# Editing a nanobody against a Nitrososphaerota urease accessory protein

The target is a urease accessory protein from Nitrososphaerota, possibly one domain of it: MLEVNFPVGNIFLDKEFDDLKNGNFERLKISRIKLEKRILRRKTDRGTDVGLKLDPRVTLRNGDVFEKDDKKIVLEQLPEKVISVRLKTKNMTDVMVLLGHIIGNRHRPISIQREEILFPIQADSEKEIFSKLFSNIITHIEMTIKEQVFYPTSGADLHEH

The starting nanobody, numbered sequentially and not by an antibody scheme, is: QVQLQESGGGLVQAGGSLRLSCTASGRTSSIYAMGWFRQAPGKDREFVAAIKWKSGTTDNAGSVKGRFTISRDNAKNTVYLQMNSLKPEDTAVYYCAAGKTLRVRDESFYDYWGQGTQVTVSS

This is the structural model for those sequences.
Amino acid sequence: MLEVNFPVGNIFLDKEFDDLKNGNFERLKISRIKLEKRILRRKTDRGTDVGLKLDPRVTLRNGDVFEKDDKKIVLEQLPEKVISVRLKTKNMTDVMVLLGHIIGNRHRPISIQREEILFPIQADSEKEIFSKLFSNIITHIEMTIKEQVFYPTSGADLHEH
Amino acid sequence: QVQLQESGGGLVQAGGSLRLSCTASGRTSSIYAMGWFRQAPGKDREFVAAIKWKSGTTDNAGSVKGRFTISRDNAKNTVYLQMNSLKPEDTAVYYCAAGKTLRVRDESFYDYWGQGTQVTVSS
Repeated sequence: MLEVNFPVGNIFLDKEFDDLKNGNFERLKISRIKLEKRILRRKTDRGTDVGLKLDPRVTLRNGDVFEKDDKKIVLEQLPEKVISVRLKTKNMTDVMVLLGHIIGNRHRPISIQREEILFPIQADSEKEIFSKLFSNIITHIEMTIKEQVFYPTSGADLHEH
Repeated sequence: QVQLQESGGGLVQAGGSLRLSCTASGRTSSIYAMGWFRQAPGKDREFVAAIKWKSGTTDNAGSVKGRFTISRDNAKNTVYLQMNSLKPEDTAVYYCAAGKTLRVRDESFYDYWGQGTQVTVSS
């Protein structure tokens, strides 16, 4: 088992890894929920048995690069089903507030873009459930199911950008 | 195991310049970044500047931006801190540090530290 404790960098943030895409690296695929774990054991796409025993100073992020024994291992966050809710027109603050309230009552994390809210779901049937919950505003929104890597928006993210 | 040796500290008048040097020896192949931190009497140690070893990308604290320049000589495993337009508030012990990550502003990610060199700026 190859043990790693902290990432040396991140493939999306550090240009030191720009040449890695065709190089000698392995992918460690992890669901978003498992990114909160501090101890994990997984095999890479190349079969390497990896033990993650995270240093308290770090949280796992999509694109984190681990290096040990001349191996580079890139953490790859798995895509998941999400509902994308888009506003049909700009400047609909009341609609955005109601969307956030309704989704928050269901204890779902959200990703906030300019005219789009994304939130994760377990099954396609949840779209019908949320359509009913949004019935008072349904004419102002478009709802689609996507599969993508989901990044929750936090209060800190809203203030830093 | 990496050993760091600082040099170049001393006493200088306000508006003057100093150049600090830090030479790394030992098992340096795992080092991703080198940097400088400083600690004034009664204050916490603070980030000054860092350089990412492979790319040469630099990062400077806002308080020294435009006055201090970090550079490297890869052949000598040495980093330099050129300090210009020195002010009395720059008075501190300056520490060289080396780390195994690209998280250059967080002192807790630096694994190796020098003994420090005193810089004193008089008015």

Every structure and binding outcome here is computed, and none has been measured.

Step 1. Is Y32L/S55G/T101I predicted to bind less well than the reference, the best design so far, which for now is the starting nanobody? Yes, far weaker binding is predicted. In the reference, binder Y32 and S55 hydrogen-bond to target E67 and E16 respectively, while binder T101 rests against target F6 and V8. The variant cannot be placed reliably on the target. Losing those polar groups may matter, but no single edit can be blamed.

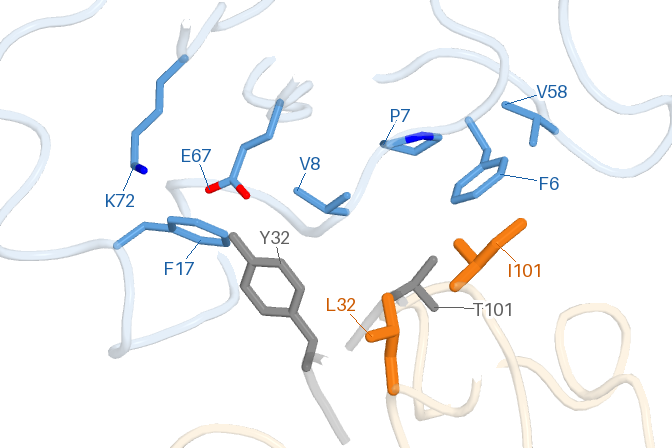
T101I and Y32L near target F6, V8 and E67, with old side chains gray, new ones orange and target residues blue. Here and below, any dashes link polar atoms that lie close in one sampled model; a bond that most other predictions lack is treated as absent in the text.

Step 2. Would F109R be a setback for this binder? Yes, predicted binding worsens sharply. Binder F109, in the CDR3 loop, lies against target R57 and V58, and no dependable pose emerges with arginine. A positive charge is plausibly unwelcome beside another arginine and a nonpolar valine.

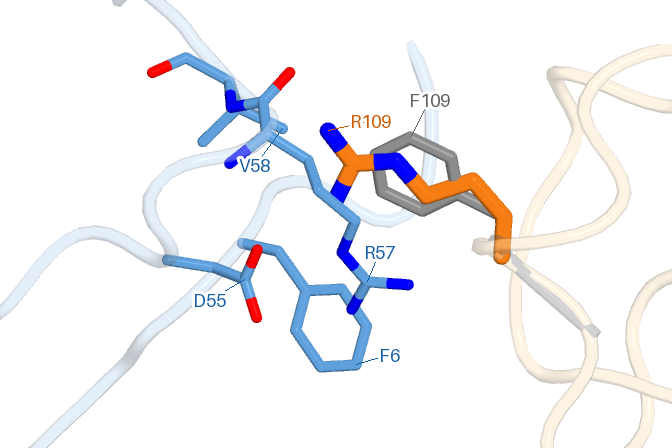
F109R laid onto the reference pose, near target F6, R57 and V58.

Step 3. Is S55L/L102Y/F109W worth pursuing for binding? No, it is predicted to bind far worse. Binder L102, in CDR3, makes a backbone-to-backbone hydrogen bond with target V8 and nestles among G9, D14, E16 and F17. Tyrosine may crowd that site, but all three side chains grow and the variant's placement is uncertain, so the cause stays open.

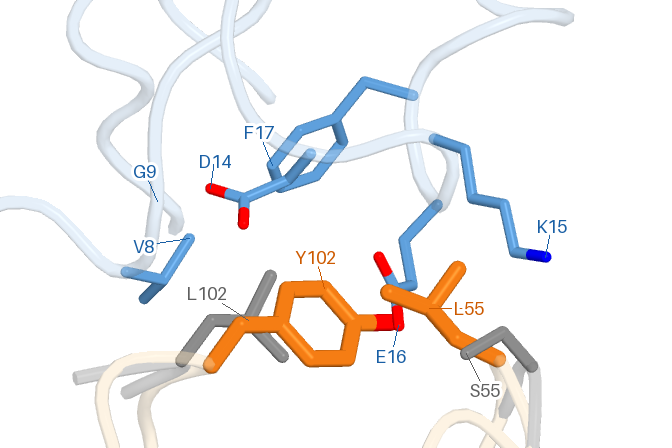
L102Y and S55L laid onto the reference pose, near target V8, D14, E16 and F17.

Step 4. Does F109Y improve complementarity with the target? No, modelled binding worsens. The edit adds only a hydroxyl to the ring that meets target R57 and V58, yet the pose becomes unreliable. The decline is smaller than with arginine, which suggests that keeping an aromatic ring helps while added polarity costs something.

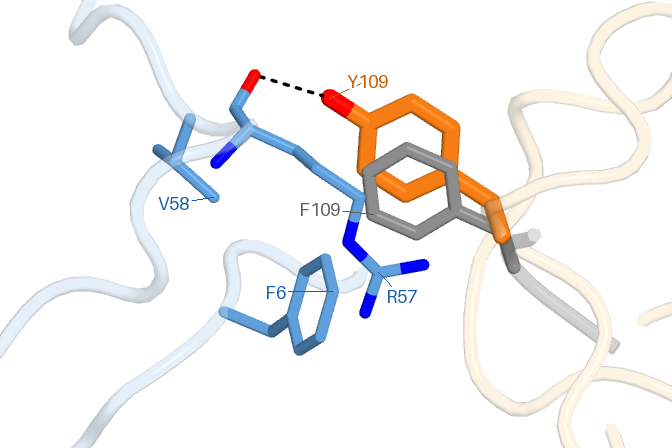
F109Y beside target F6, R57 and V58.

Step 5. What is the verdict on T57Q: tighter, looser or the same binding? Tighter, by prediction, and the variant becomes the reference. Binder T57, in CDR2, only grazes target K15, whereas the longer glutamine brushes L13, D14 and K15. Binder S55 also gains a backbone hydrogen bond to target E16, so the benefit may come partly from how the loop settles.

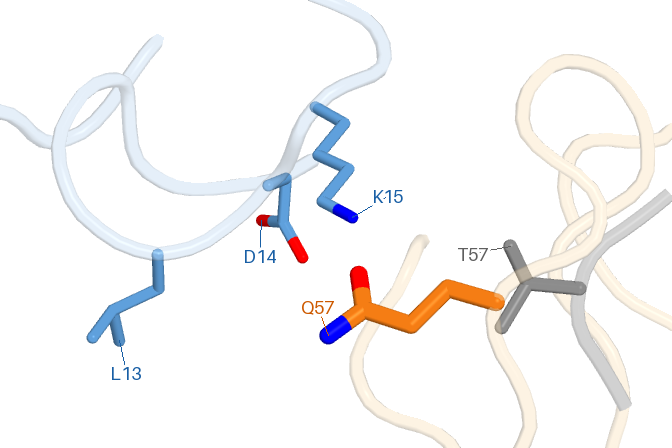
T57Q beside target L13, D14 and K15.

Step 6. Which word fits the binding of Y32S/S55F/R103L, stronger or weaker? Weaker, by a wide predicted margin. Binder R103, in CDR3, only skims the target, but the other two edits replace side chains that hydrogen-bond to target E67 and E16. With no trustworthy pose, the three effects cannot be separated.

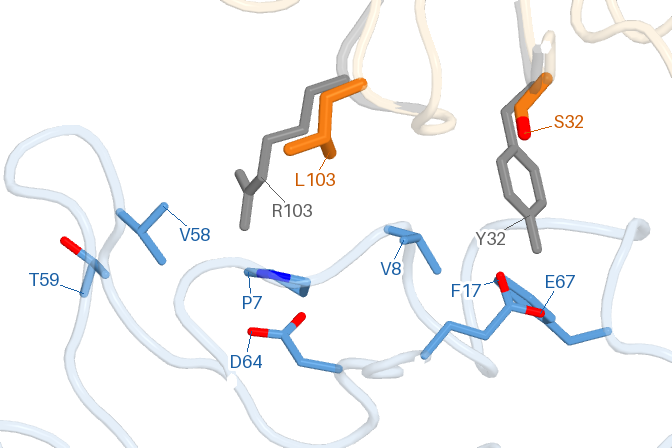
R103L and Y32S laid onto the reference pose, near target P7, V8, V58 and E67.

Step 7. Is R103F predicted to bind less well than the reference? No, better binding is expected, and the edit is kept alongside T57Q. Arginine makes only glancing contact with target P7, V58, T59 and D64, whereas phenylalanine sits against P7 and V58. The ring probably suits these nonpolar residues, and it removes a positive charge that lies near target R61 in the starting design.

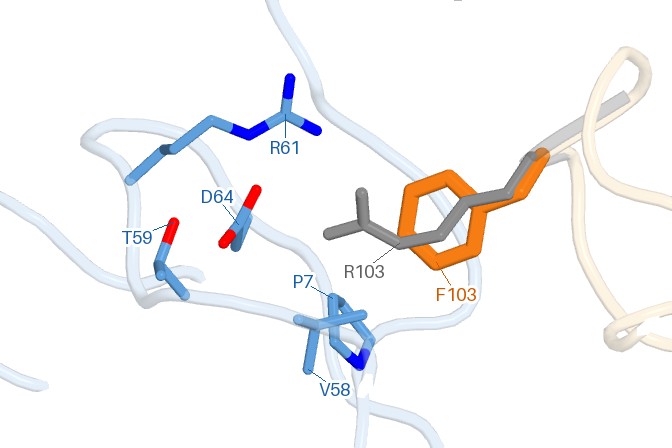
R103F among target P7, V58, R61 and D64.

Step 8. Would L102N take this binder backward? Yes, computed binding is much worse. Asparagine keeps the backbone bond to target V8 and adds hydrogen bonds to D14 and E16, but gives up leucine's packing with G9, E16 and F17. The pose shifts, and binder K54 loses its salt bridge to target D19. The new polar bonds apparently cannot replace a snug nonpolar fit.

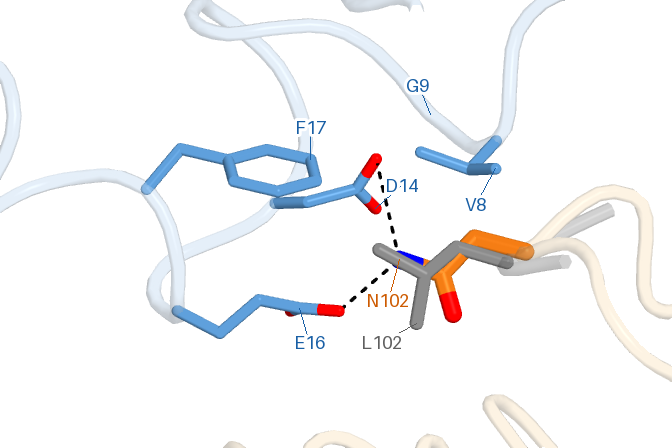
L102N among target V8, G9, D14, E16 and F17.

Step 9. Is the Y32S variant worth pursuing? No, its predicted binding is far poorer. Binder Y32, in CDR1, leans on target V8, F17 and E67 and hydrogen-bonds to E67. The variant has no convincing pose. Serine retains a hydroxyl but is probably too short to reach the glutamate or cover the nonpolar surface.

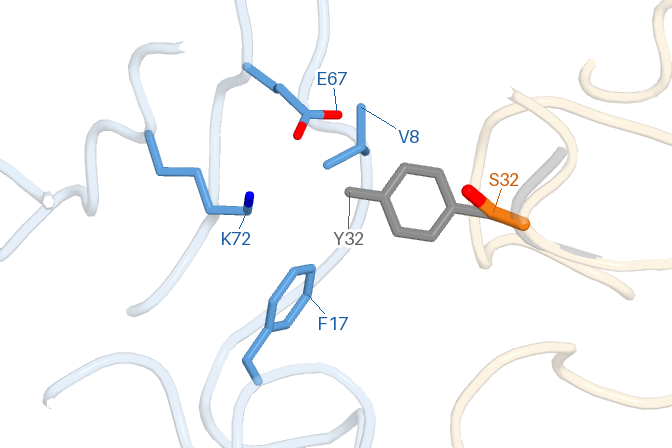
Y32S laid onto the reference pose, near target V8, F17 and E67.

Step 10. Does T101K improve the fit at the interface? No, predicted binding falls steeply. Binder T101, in CDR3, tucks against target F6 and V8. A long, charged lysine seems a poor match for that nonpolar patch, though there is no reliable pose to confirm this.

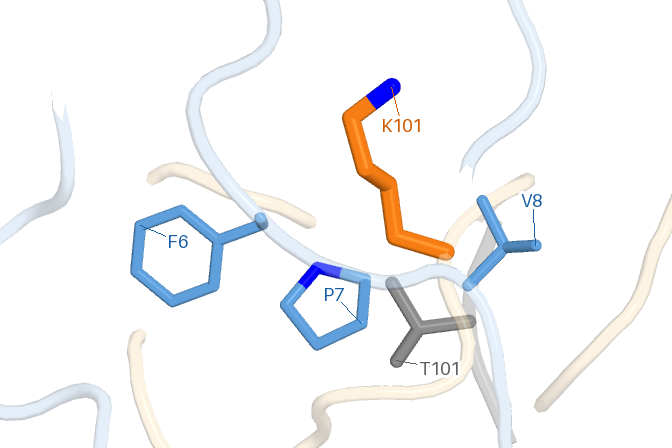
T101K beside target F6, P7 and V8.

Step 11. Does T101V make binding tighter, looser or the same? Much looser, according to the prediction. Valine is close to threonine in shape and might seem ideal for target F6 and V8, yet the variant finds no settled placement. Threonine's hydroxyl may support the loop's shape, but the contacts do not explain the result.

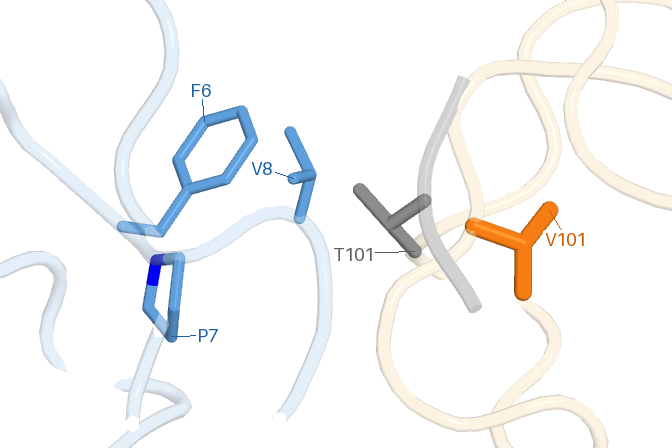
T101V laid onto the reference pose, beside target F6, P7 and V8.

Step 12. Is binding stronger or weaker with S55T? Far weaker, as modelled. Binder S55, in CDR2, has both a backbone and a side-chain hydrogen bond with target E16. Threonine still hydrogen-bonds to E16 and presses against it, but the backbone bond disappears, and binder F109 loses its packing with target F6. The extra methyl group may disturb a close fit.

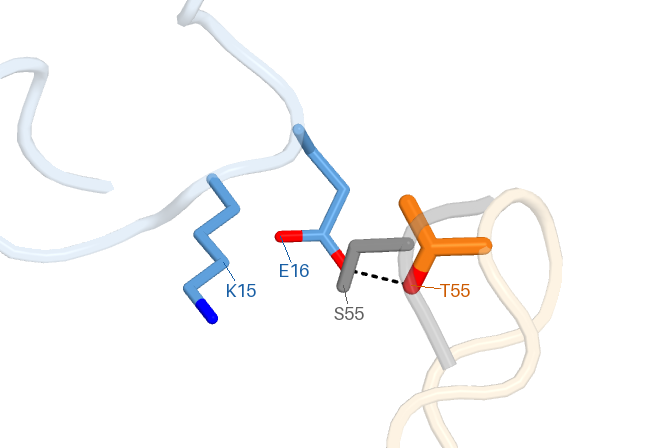
S55T beside target K15 and E16.

Step 13. Is S55G expected to bind less well than the reference? Yes, much weaker binding is predicted. Glycine removes the hydroxyl that bonds to target E16, and the pose becomes uncertain, perhaps because the loop is also more flexible. Since both a larger and a smaller residue fare badly, this position seems to need serine's particular size.

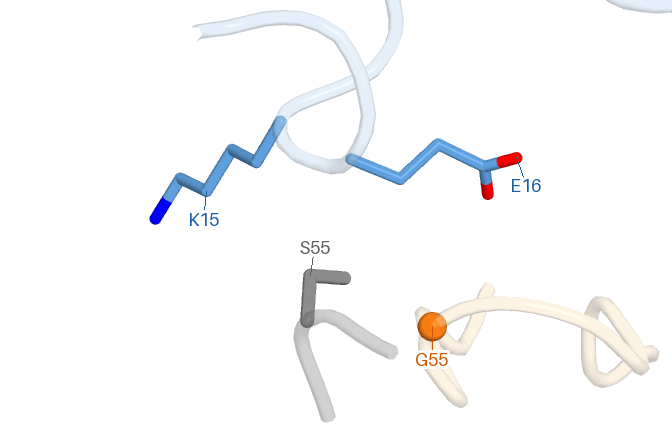
S55G beside target K15 and E16.

Step 14. Would F103Y/S108N/F109Y be a move backward? Yes, predicted binding worsens. Binder Y103 gains hydrogen bonds to target R61, D64 and the backbone of G9. However, binder N108 lacks the backbone hydrogen bond that S108 makes with target R57, and binder Y109 only grazes R57 and V58. The loosened contact at 109 echoes step 4 and may outweigh the gains, though the edits are not tested separately here.

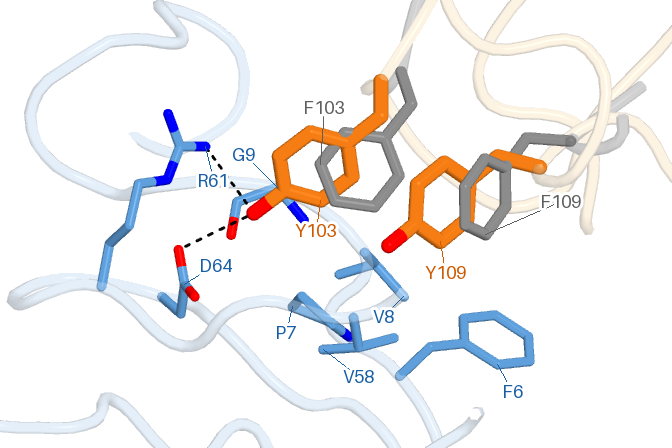
F103Y and F109Y near target P7, G9, V58, R61 and D64.

Step 15. Is Y32R worth pursuing for binding? Yes, it is predicted to bind better, and it joins T57Q/R103F in the reference. Like tyrosine, arginine lies along target V8, but it replaces the hydrogen bond to E67 with salt bridges to both E16 and E67. Its length and charge probably suit this acidic pair. Binder Q57 also gains hydrogen bonds to the target backbone at L13 and K15, while binder K54 loses its salt bridge to target D19 and binder S55 its backbone bond to E16.

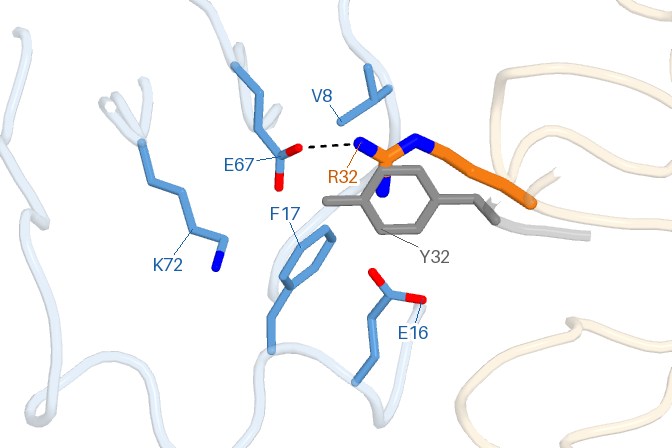
Y32R among target V8, E16, F17 and E67.

Step 16. Does F103W/R105L/F109W improve complementarity with the target? Yes, computed binding improves, and all three CDR3 edits enter the reference. Binder W103 covers target P7, V8 and G9, as F103 does by now, but also reaches N10 and hydrogen-bonds to the backbone of P7. Binder W109 adds target F6 to its contacts with R57 and V58. Binder position 105 has no lasting contact before or after. The broader rings are a plausible explanation, but no edit can be credited alone.

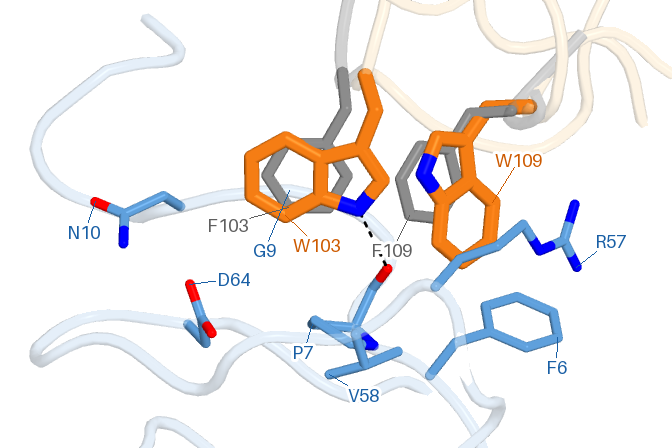
F103W and F109W near target F6, P7, N10, R57 and V58.

Step 17. What is the verdict on R32P: tighter, looser or unchanged? Far looser, by prediction. Proline scarcely reaches target V8 and E16, and both salt bridges vanish, as do the bonds from binder Q57 to the target backbone. Gains elsewhere, including the restored bridge from binder K54 to target D19, apparently cannot make up for them.

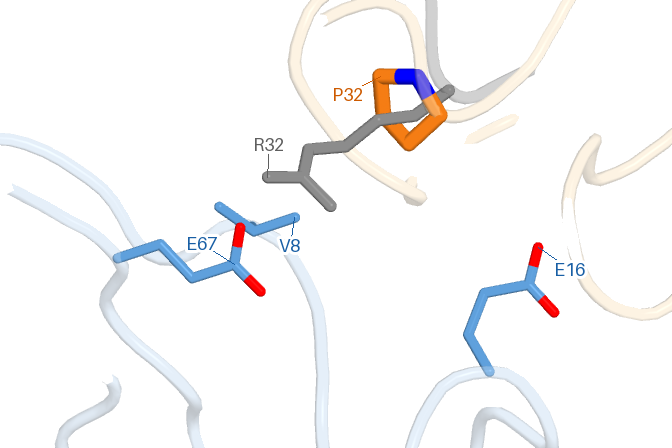
R32P near target V8, E16 and E67.

Step 18. Stronger or weaker: which describes the binding of K54L/L102F/S108K? Much weaker, in the prediction. In the reference, binder K54 touches target E16, binder L102 fills the site between target V8 and F17, and binder S108 has a backbone bond with target R57. Crowding at 102 or less favorable charges at 54 and 108 could be responsible, but there is no dependable pose to decide among them.

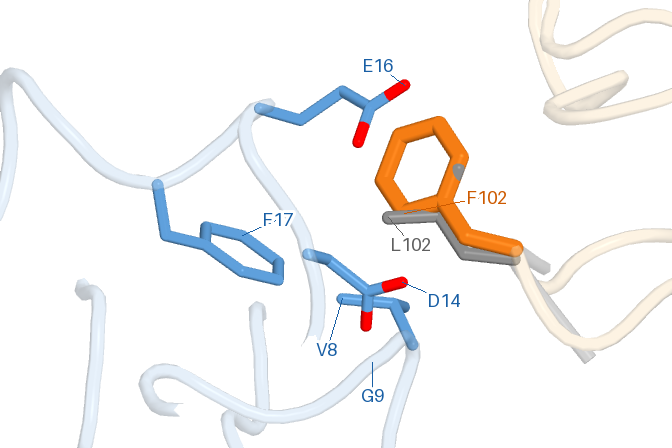
L102F among target V8, G9, D14, E16 and F17.

The best design overall comes from step 16, carries Y32R/T57Q/R103W/R105L/F109W, and is predicted to bind far better than the start, with a confidently modelled interface: QVQLQESGGGLVQAGGSLRLSCTASGRTSSIRAMGWFRQAPGKDREFVAAIKWKSGQTDNAGSVKGRFTISRDNAKNTVYLQMNSLKPEDTAVYYCAAGKTLWVLDESWYDYWGQGTQVTVSS

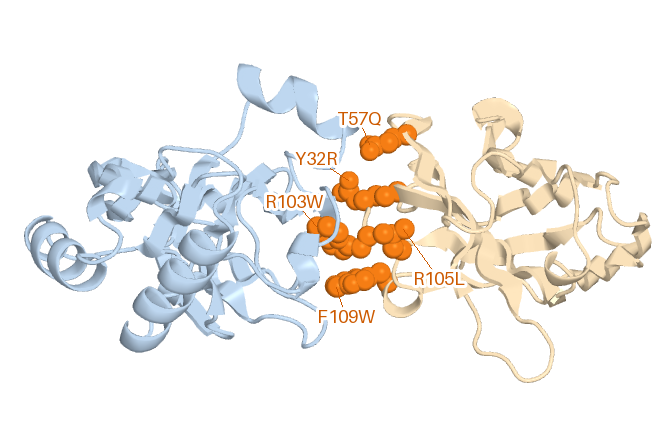
The final complex, with the target pale blue, the binder pale orange and side chains that differ from the start shown as orange spheres.

Against this target, the predictions favor a CDR3 that lies along target F6 to N10, with threonine at binder position 101, leucine at 102 and an aromatic ring at 103. Another ring at binder 109 covers target F6, R57 and V58, and the best combination has tryptophan at both 103 and 109. Around this core, they favor positive side chains facing acidic ones: binder R32 against target E16 and E67, and the unedited binder K52 against target D14. In CDR2, they prefer serine at 55 and a glutamine at 57 long enough to reach the target backbone.

The predictions disfavor short side chains at binder position 32, a polar replacement for L102, and arginine or tyrosine at 109. Even the conservative edits S55T and T101V carry a large predicted cost, and extra hydrogen bonds do not pay off in the variants that lose close packing along the way.